Designing a Nanobody Against a DUF4240 Domain-Containing Protein

The target was a DUF4240 domain-containing protein from Actinomycetes. Its site combined an exposed, largely hydrophobic strand region, Val64 to Glu73, with a more polar helical surface including Asp77, His78, Gln113 and Glu116.

Target sequence: MMPSDFWSVIGSNVITSRADVTAALDRVEQRLRELDPPDLVAFEGQLDQNLDALDLSSLASIPVELAGGLVLEQTTDHFLYARCACLLAGRETARSVLEESERFSDFVAPALQSAESLLYLARKEYEKRTGEPMS

Starting nanobody: QVQLVESGGGLVQAGGSLRLSCTASGYTFGITTRAWYRQAPGKERELVAAIVPGDRLQYADSVKGRFTISRDNTKNTVSLQMDSLKPEDTAVYYCNALRYSRTGGGYEEFWGQGTQVTVSS

The predicted pose of the binder on its target:
């Protein structure tokens, strides 16, 4: 039952609000607690690979549209955290964004930027278990 | 910890001019966007003008050519020069500032209390 596959740890989540992001992160964290340290390292590597696969100019150029009509460009950090939010939604969503880049617009909202925490979950769990930073 | 204070609103005849000012105080480090919004009764708040990162300017289509946003960094003040005013410009005008939040992701928003602009025909 305990999945070593990246997408089995991520699951499939509705990502439309800060609360949704929090709930998804909690589920991922709980699943990461079930993994042995080598599998935590594997998850981190797969996270990096999936983030890199989304590192496309077509996605980075999607504007942040705020209420009332203000339009901002994504900063490097904003884009990274938006990719985290996209991955938290699950495999099918990530695939659909690669096929239709305009679907990434669902993930650039500032409320979803707390998805940044996805970057740290496996590293924190690894240090908790082993007493050593993940290298 | 950021306070925004607007001034300059009032009553003016159509075709006239007003200049709104917004002064920011408190911890303003990291504020990268300054904007003016407006809201007429029964309508949604809408962007009027903004200075965004890179000192790029945005204007609502309805005000292009008539309104000019400008910034004086020595006074932490953003101004909106409003020329050729029309009755349709009647609204409460709000000053807005955004800071990219390093601790929570996204943007922190700061708003003034608003200043009334009334354009009579």
């Amino acid at each position: 039952m305990m999945p070593s596959d990246f997408w089995s740890v991520i699951g499939s989540n509705v990502i439309t609000s800060r609360a949704d992001v929090t709930a998804a992160l909690d589920r991922v964290e709980q699943r990461l607690r079930e993994l042995d340290p080598p599998d935590l390292v594997a998850f981190e590597g797969q996270l990096d690979q999936n983030l890199d696969a989304l590192d496309l100019s077509s996605l980075a150029s999607i504007p942040v549209e705020l209420a009332g009509g203000l339009v901002l460009e994504q900063t490097t950090d904003h884009f990274l955290y938006a990719r985290c939010a996209c991955l938290l939604a699950g495999r099918e969503t990530a695939r659909s964004v690669l096929e239709e880049s305009e679907r990434f617009s669902d993930f650039v909202a500032p409320a979803l930027q707390s998805a940044e925490s996805l970057l740290y979950l496996a590293r924190k769990e690894y240090e908790k278990r082993t007493g050593e930073p993940m290298s | 910890q950021v306070q925004l204070v607007e001034s300059g609103g009032g009553l003016v005849q159509a075709g006239g001019s007003l200049r709104l000012s917004c002064t920011a105080s408190g911890y303003t480090f990291g504020i990268t966007t300054r904007a003016w919004y407006r809201q007429a009764p029964g309508k949604e708040r809408e962007l009027v003008a903004a200075i965004v990162p890179g000192d790029r300017l945005q204007y609502a289509d309805s005000v292009k050519g008539r309104f000019t946003i400008s910034r004086d960094n020595t006074k932490n003040t953003v101004s909106l020069q409003m020329d050729s005013l029309k009755p349709e410009d009647t609204a409460v005008y709000y000053c807005n500032a955004l800071r990219y939040s390093r601790t929570g992701g996204g943007y922190e928003e700061f708003w003034g209390q608003g200043t009334q602009v009334t354009v009579s025909s």

Residues are numbered sequentially, not by an antibody scheme. All structures were computed, and each change in binding was a model's assessment of the predicted interface, not a measurement.

Initially, the nanobody's framework Leu47 and CDR2 lay along the target's strands, with Arg56 forming a salt bridge to target Glu73. Each trial mutated the nanobody and was compared with the best design so far, the reference.

Trial 1. G105Q/Y107F altered CDR3, where Gly105 had grazed target Gln113 and Tyr107 had packed against Leu72 and Pro110. The pair left predicted binding essentially as it was and was not kept. Gln105 made only light contacts, while Phe107 packed against Leu66 and Pro110, suggesting that the hydroxyl mattered little at this stage.

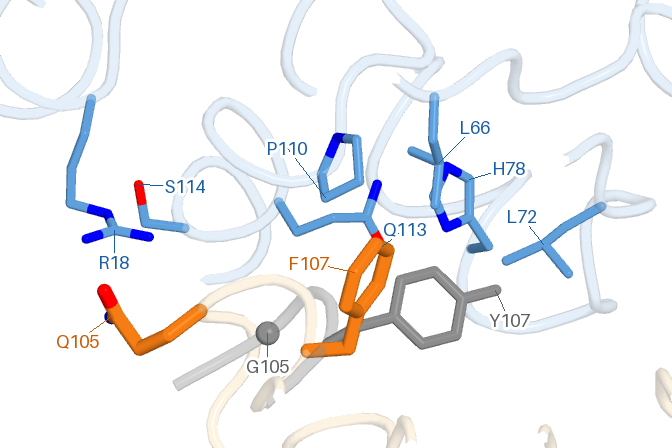
G105Q/Y107F near target Leu66, Leu72, Pro110 and Gln113, with old side chains gray, new ones orange and target residues blue. Only one of the repeated predictions is pictured each time, with dashes for its possible hydrogen bonds; a bond that most other predictions lack is treated as absent in the text.

Trial 2. V52I/T103H replaced a CDR2 valine resting on target Leu72 and a CDR3 threonine with no steady contact. The mutations improved predicted binding and became the reference. Ile52 still packed on Leu72, and His103 brushed Glu116. CDR3 gained backbone-mediated hydrogen bonds to His78, Tyr81 and Ser114, so a better-seated loop may have been responsible.

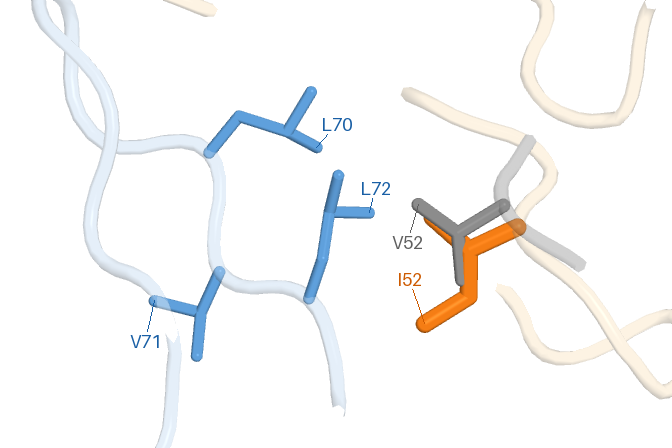
V52I beside target Leu70, Val71 and Leu72.

Trial 3. I52L/H103T revisited both positions, where isoleucine had packed on target Leu72 and histidine had brushed Glu116. Modelled binding got worse, and the reference stood. Leu52 only skimmed the strand, and CDR3 lost hydrogen bonds to His78, Ser114 and Glu116. Isoleucine's branching may have fitted better, although removing the histidine could also explain the loss.

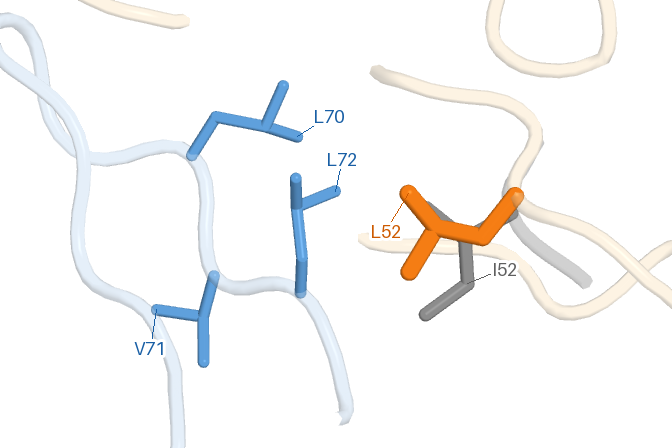
I52L beside target Leu70, Val71 and Leu72.

Trial 4. Y100R/E109F changed two CDR3 residues. Tyr100 had packed on target Asp77 and His78 and hydrogen-bonded to His78 and Gln113, whereas Glu109 had no steady partner. Versus the reference, the variant was predicted to bind better and was adopted. Arg100 retained the His78 packing and Gln113 bond, and Phe109 packed on Leu66. Framework Tyr37 gained a bond to the Ala67 backbone, and Tyr107 one to His78. Positive charge near Asp77 and a ring against leucine both plausibly helped.

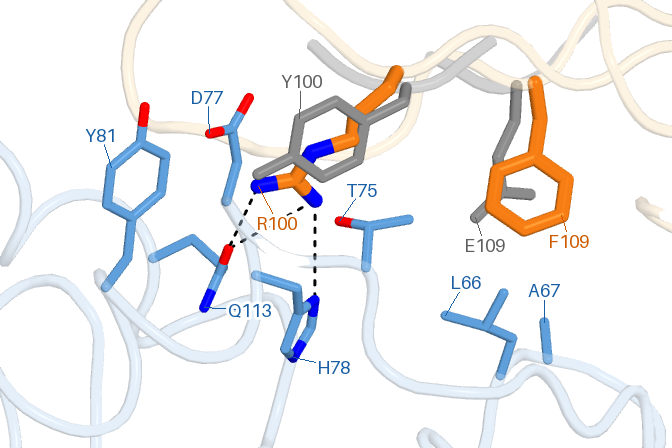
Y100R/E109F near target Leu66, Asp77, His78 and Gln113.

Trial 5. I52F/L98F replaced Ile52, on target Leu72, and CDR3 Leu98, lightly touching Leu66, Leu70 and Leu72. What this did was reduce predicted binding sharply, and it was discarded. Both rings packed on Leu70 and Leu72, but Tyr37 lost its Ala67 bond and Tyr107 left Leu66. Two bulky rings probably crowded the patch.

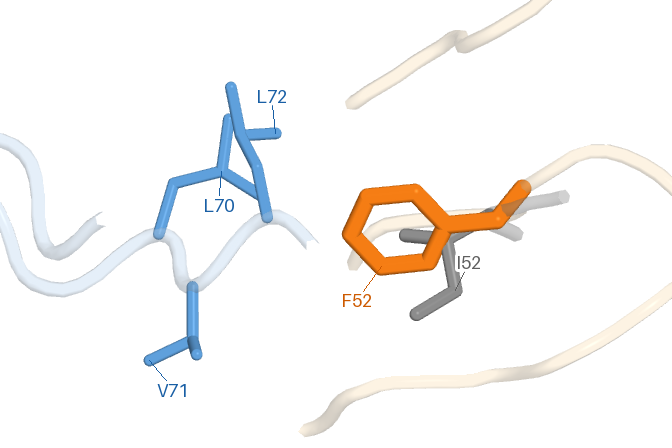
I52F beside target Leu70, Val71 and Leu72.

Trial 6. L98R/G106D introduced charges at Leu98, beside the three target leucines, and Gly106, which had no steady contact. The pair greatly weakened predicted binding and was dropped. The model could not place the variant reliably. Burying arginine among leucines would be costly, but Asp106 might also have disturbed the loop.

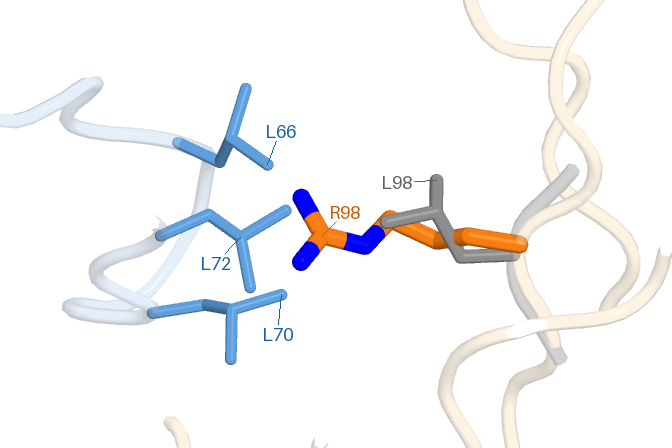
L98R overlaid on the earlier design's pose, near target Leu66, Leu70 and Leu72.

Trial 7. Q58M/Y107I replaced CDR2 Gln58, which had packed on target Val71 and bonded to its backbone, and Tyr107, which had contacted Leu66, His78 and Pro110. Expected binding became far worse, leaving the reference unchanged. No dependable binding geometry emerged. Neither new side chain could reproduce its predecessor's hydrogen bond, a possible cause.

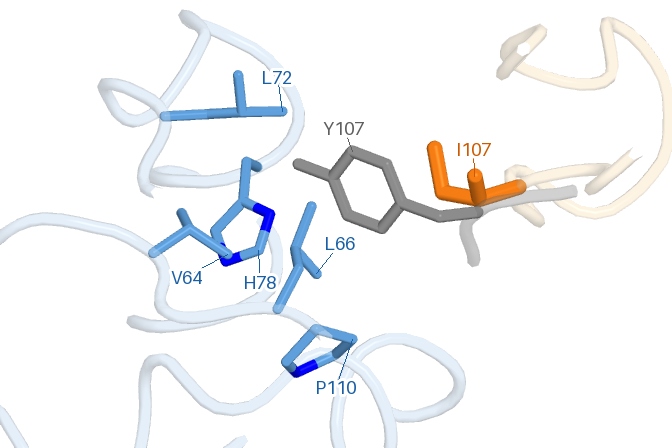
Y107I overlaid on the earlier design's pose, near target Leu66, His78 and Pro110.

Trial 8. A50L/G105L/Y107L placed leucines at CDR2 Ala50, which had grazed target Leu70; at Gly105, near Tyr81, Gln113 and Glu116; and at Tyr107, against Leu66, His78 and Pro110. Versus the reference, the variant was predicted to bind far worse and was rejected. Its placement was again uncertain. Loss of the aromatic ring, shared with trial 7, was one suspect, and added bulk another.

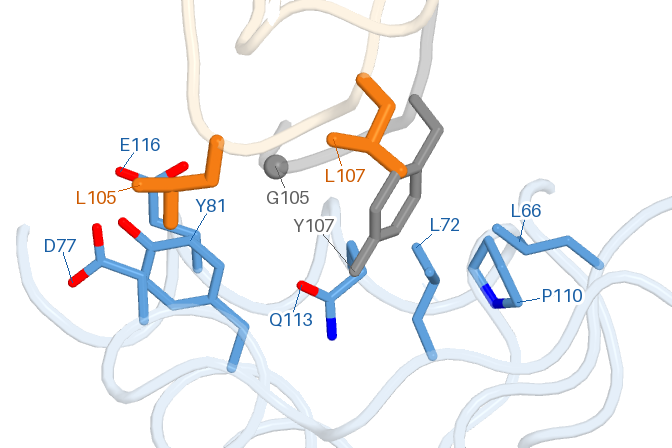
G105L/Y107L overlaid on the earlier design's pose, near target Leu66, Tyr81, Pro110 and Gln113.

Trial 9. T33L/R102G changed CDR1 Thr33, packed on target Leu70, and CDR3 Arg102, by then only brushing Glu116. The effect was a steep fall in predicted binding, so neither was kept. Leu33 reached Leu70 and Leu72, and the Gly102 backbone bonded to Tyr81, but Arg100 lost its Gln113 bond. These contacts did not readily explain so large a drop.

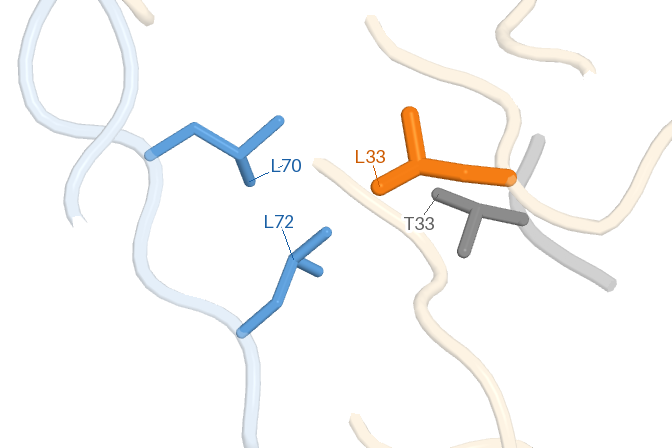
T33L beside target Leu70 and Leu72.

Trial 10. R100E/H103R/G104N altered Arg100, which had engaged target His78 and Gln113; His103, near Glu116; and Gly104, whose backbone had bonded to Glu116. The mutations weakened modelled binding and were set aside. Glu100 merely grazed Thr75, Arg103 had no steady partner, and Asn104 made only light contacts. Repulsion between Glu100 and target Asp77 may have contributed.

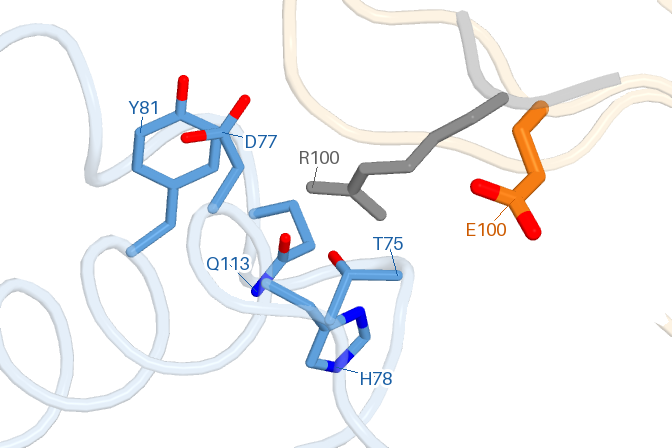
R100E near target Thr75, Asp77, His78 and Gln113.

Trial 11. T33V/R102S/G104P changed Thr33, on target Leu70, along with Arg102 and Gly104, both at Glu116. Predicted binding got better, and the variant became the reference. Val33, similar in shape to threonine but nonpolar, covered Leu70 and Leu72. Ser102 stayed near Glu116, and Pro104 packed on Ser114. New backbone bonds from His103 to Glu116, and from Gly105 to Ser114 and Glu116, suggested that proline had helped organize the loop.

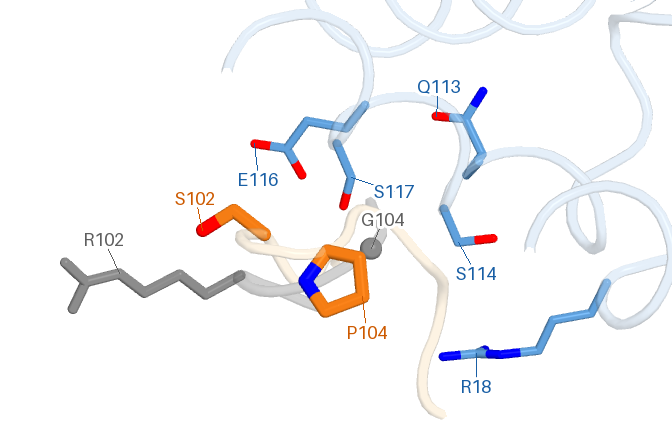
R102S/G104P near target Gln113, Ser114 and Glu116.

Trial 12. R100K/S102K replaced Ser102, near target Glu116, and Arg100, which now formed a salt bridge with Asp77 besides engaging His78 and Gln113. Versus the reference, computed binding was far worse, and the pair was discarded. Both lysines made only glancing contacts, and His103 and Gly105 each lost a backbone bond. Charge alone seemed insufficient at position 100, perhaps because lysine lacks arginine's flat group of hydrogen-bond donors.

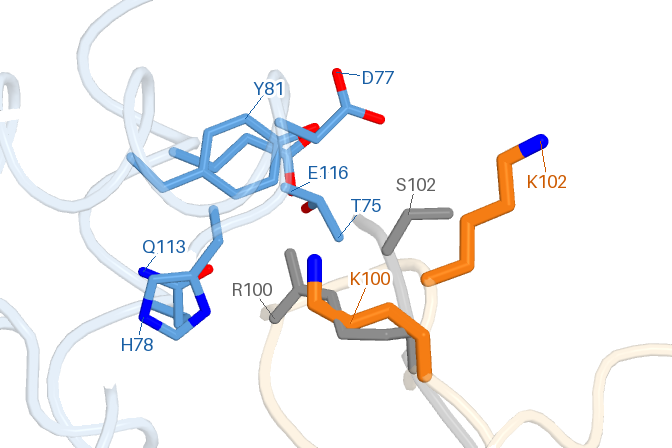
R100K/S102K near target Asp77, His78, Gln113 and Glu116.

Trial 13. Y107D/F109L removed two rings: Tyr107, against target Leu66, His78 and Pro110, and Phe109, against Leu66. What followed was a large loss of predicted binding, and the reference stood. Neither replacement held a steady contact, and Arg100 lost its hold on His78 and Gln113. The rings had probably anchored CDR3 on a surface poorly suited to aspartate.

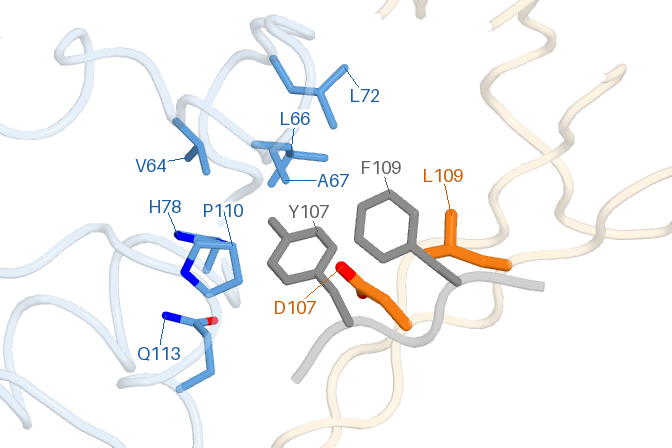
Y107D/F109L near target Leu66, His78 and Pro110.

Trial 14. V33I/G105H enlarged Val33, on target Leu70 and Leu72, and Gly105, whose backbone had bonded to Ser114 and Glu116. The pair severely weakened expected binding and was dropped. Ile33 packed only on Leu72. His105 engaged Arg18, Gln113, Ser114 and Glu116, but His103 lost its Glu116 bond and Tyr107 its His78 bond. The new contacts apparently came at their neighbors' expense.

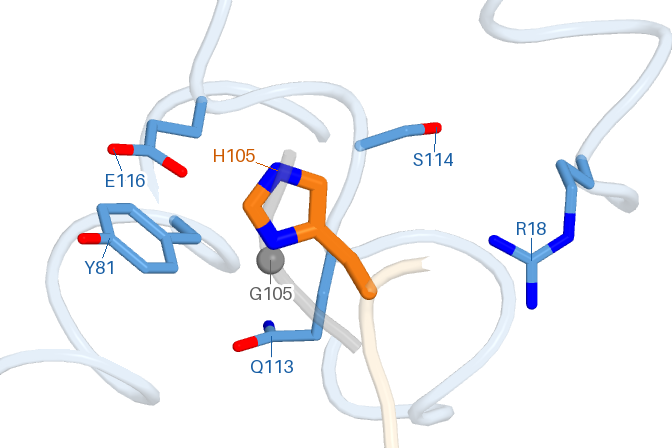
G105H near target Arg18, Gln113, Ser114 and Glu116.

Trial 15. S101L/G106L changed CDR3 Ser101, which had no steady contact, and Gly106, which had grazed target Gln113. Predicted binding got better, and both were kept. Leu101 only brushed Asp77, and Leu106 Arg18. However, Ser102 gained bonds to Asp77 and Tyr81 and Phe109 reached Ala67, while some contacts with Ser114 and Glu116 disappeared. The benefit was probably indirect, through reshaping of the loop.

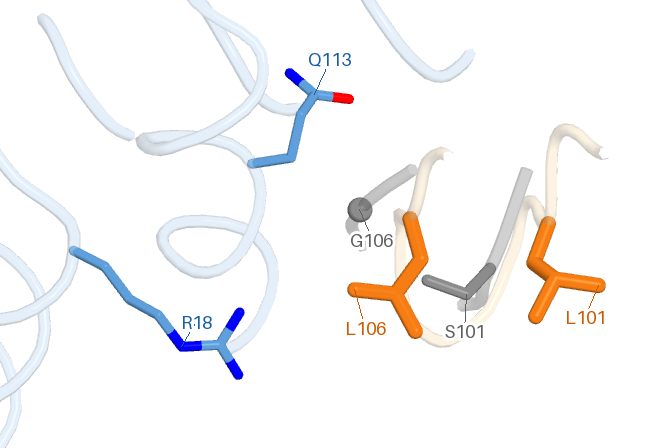
S101L/G106L with target Arg18 and Gln113.

The best design overall, from trial 15, carried T33V/V52I/Y100R/S101L/R102S/T103H/G104P/G106L/E109F. It was predicted to bind far better than the start, with a confidently modelled interface.

Final nanobody: QVQLVESGGGLVQAGGSLRLSCTASGYTFGITVRAWYRQAPGKERELVAAIIPGDRLQYADSVKGRFTISRDNTKNTVSLQMDSLKPEDTAVYYCNALRRLSHPGLYEFFWGQGTQVTVSS

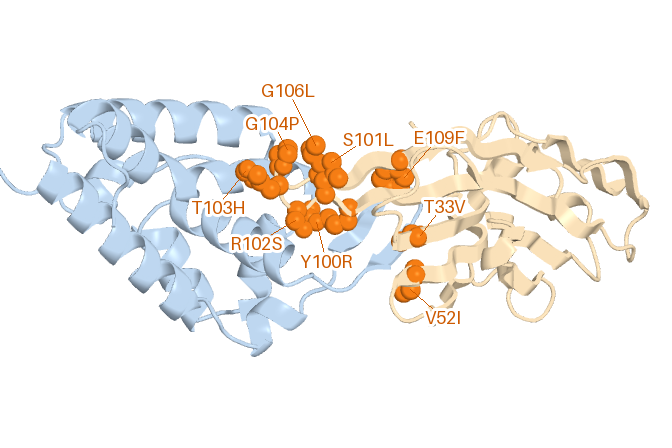
The final complex, with the target pale blue, the nanobody pale orange and side chains differing from the start as orange spheres.

Although mutations were only tested in combination, the predictions favored a recognizable pattern. Target Leu70 and Leu72 suited modest branched side chains, the nanobody's Val33 and Ile52. Nanobody Tyr37, Leu47 and Gln58 hydrogen-bonded to the strand region's backbone, and Arg56 paired with target Glu73. Aromatic rings at 107 and 109 covered target Leu66, with Tyr107 also engaging His78 and Pro110.

The polar surface favored arginine at 100 against target Asp77, His78 and Gln113, serine at 102 bonding to Asp77, and histidine at 103 bonding to Glu116 and Tyr120, with Pro104 and Gly105 probably shaping the loop. The predictions argued against further bulk at 33 and 52, arginine or phenylalanine at 98, lysine or glutamate at 100, leucine or histidine at 105, and above all losing the ring at 107.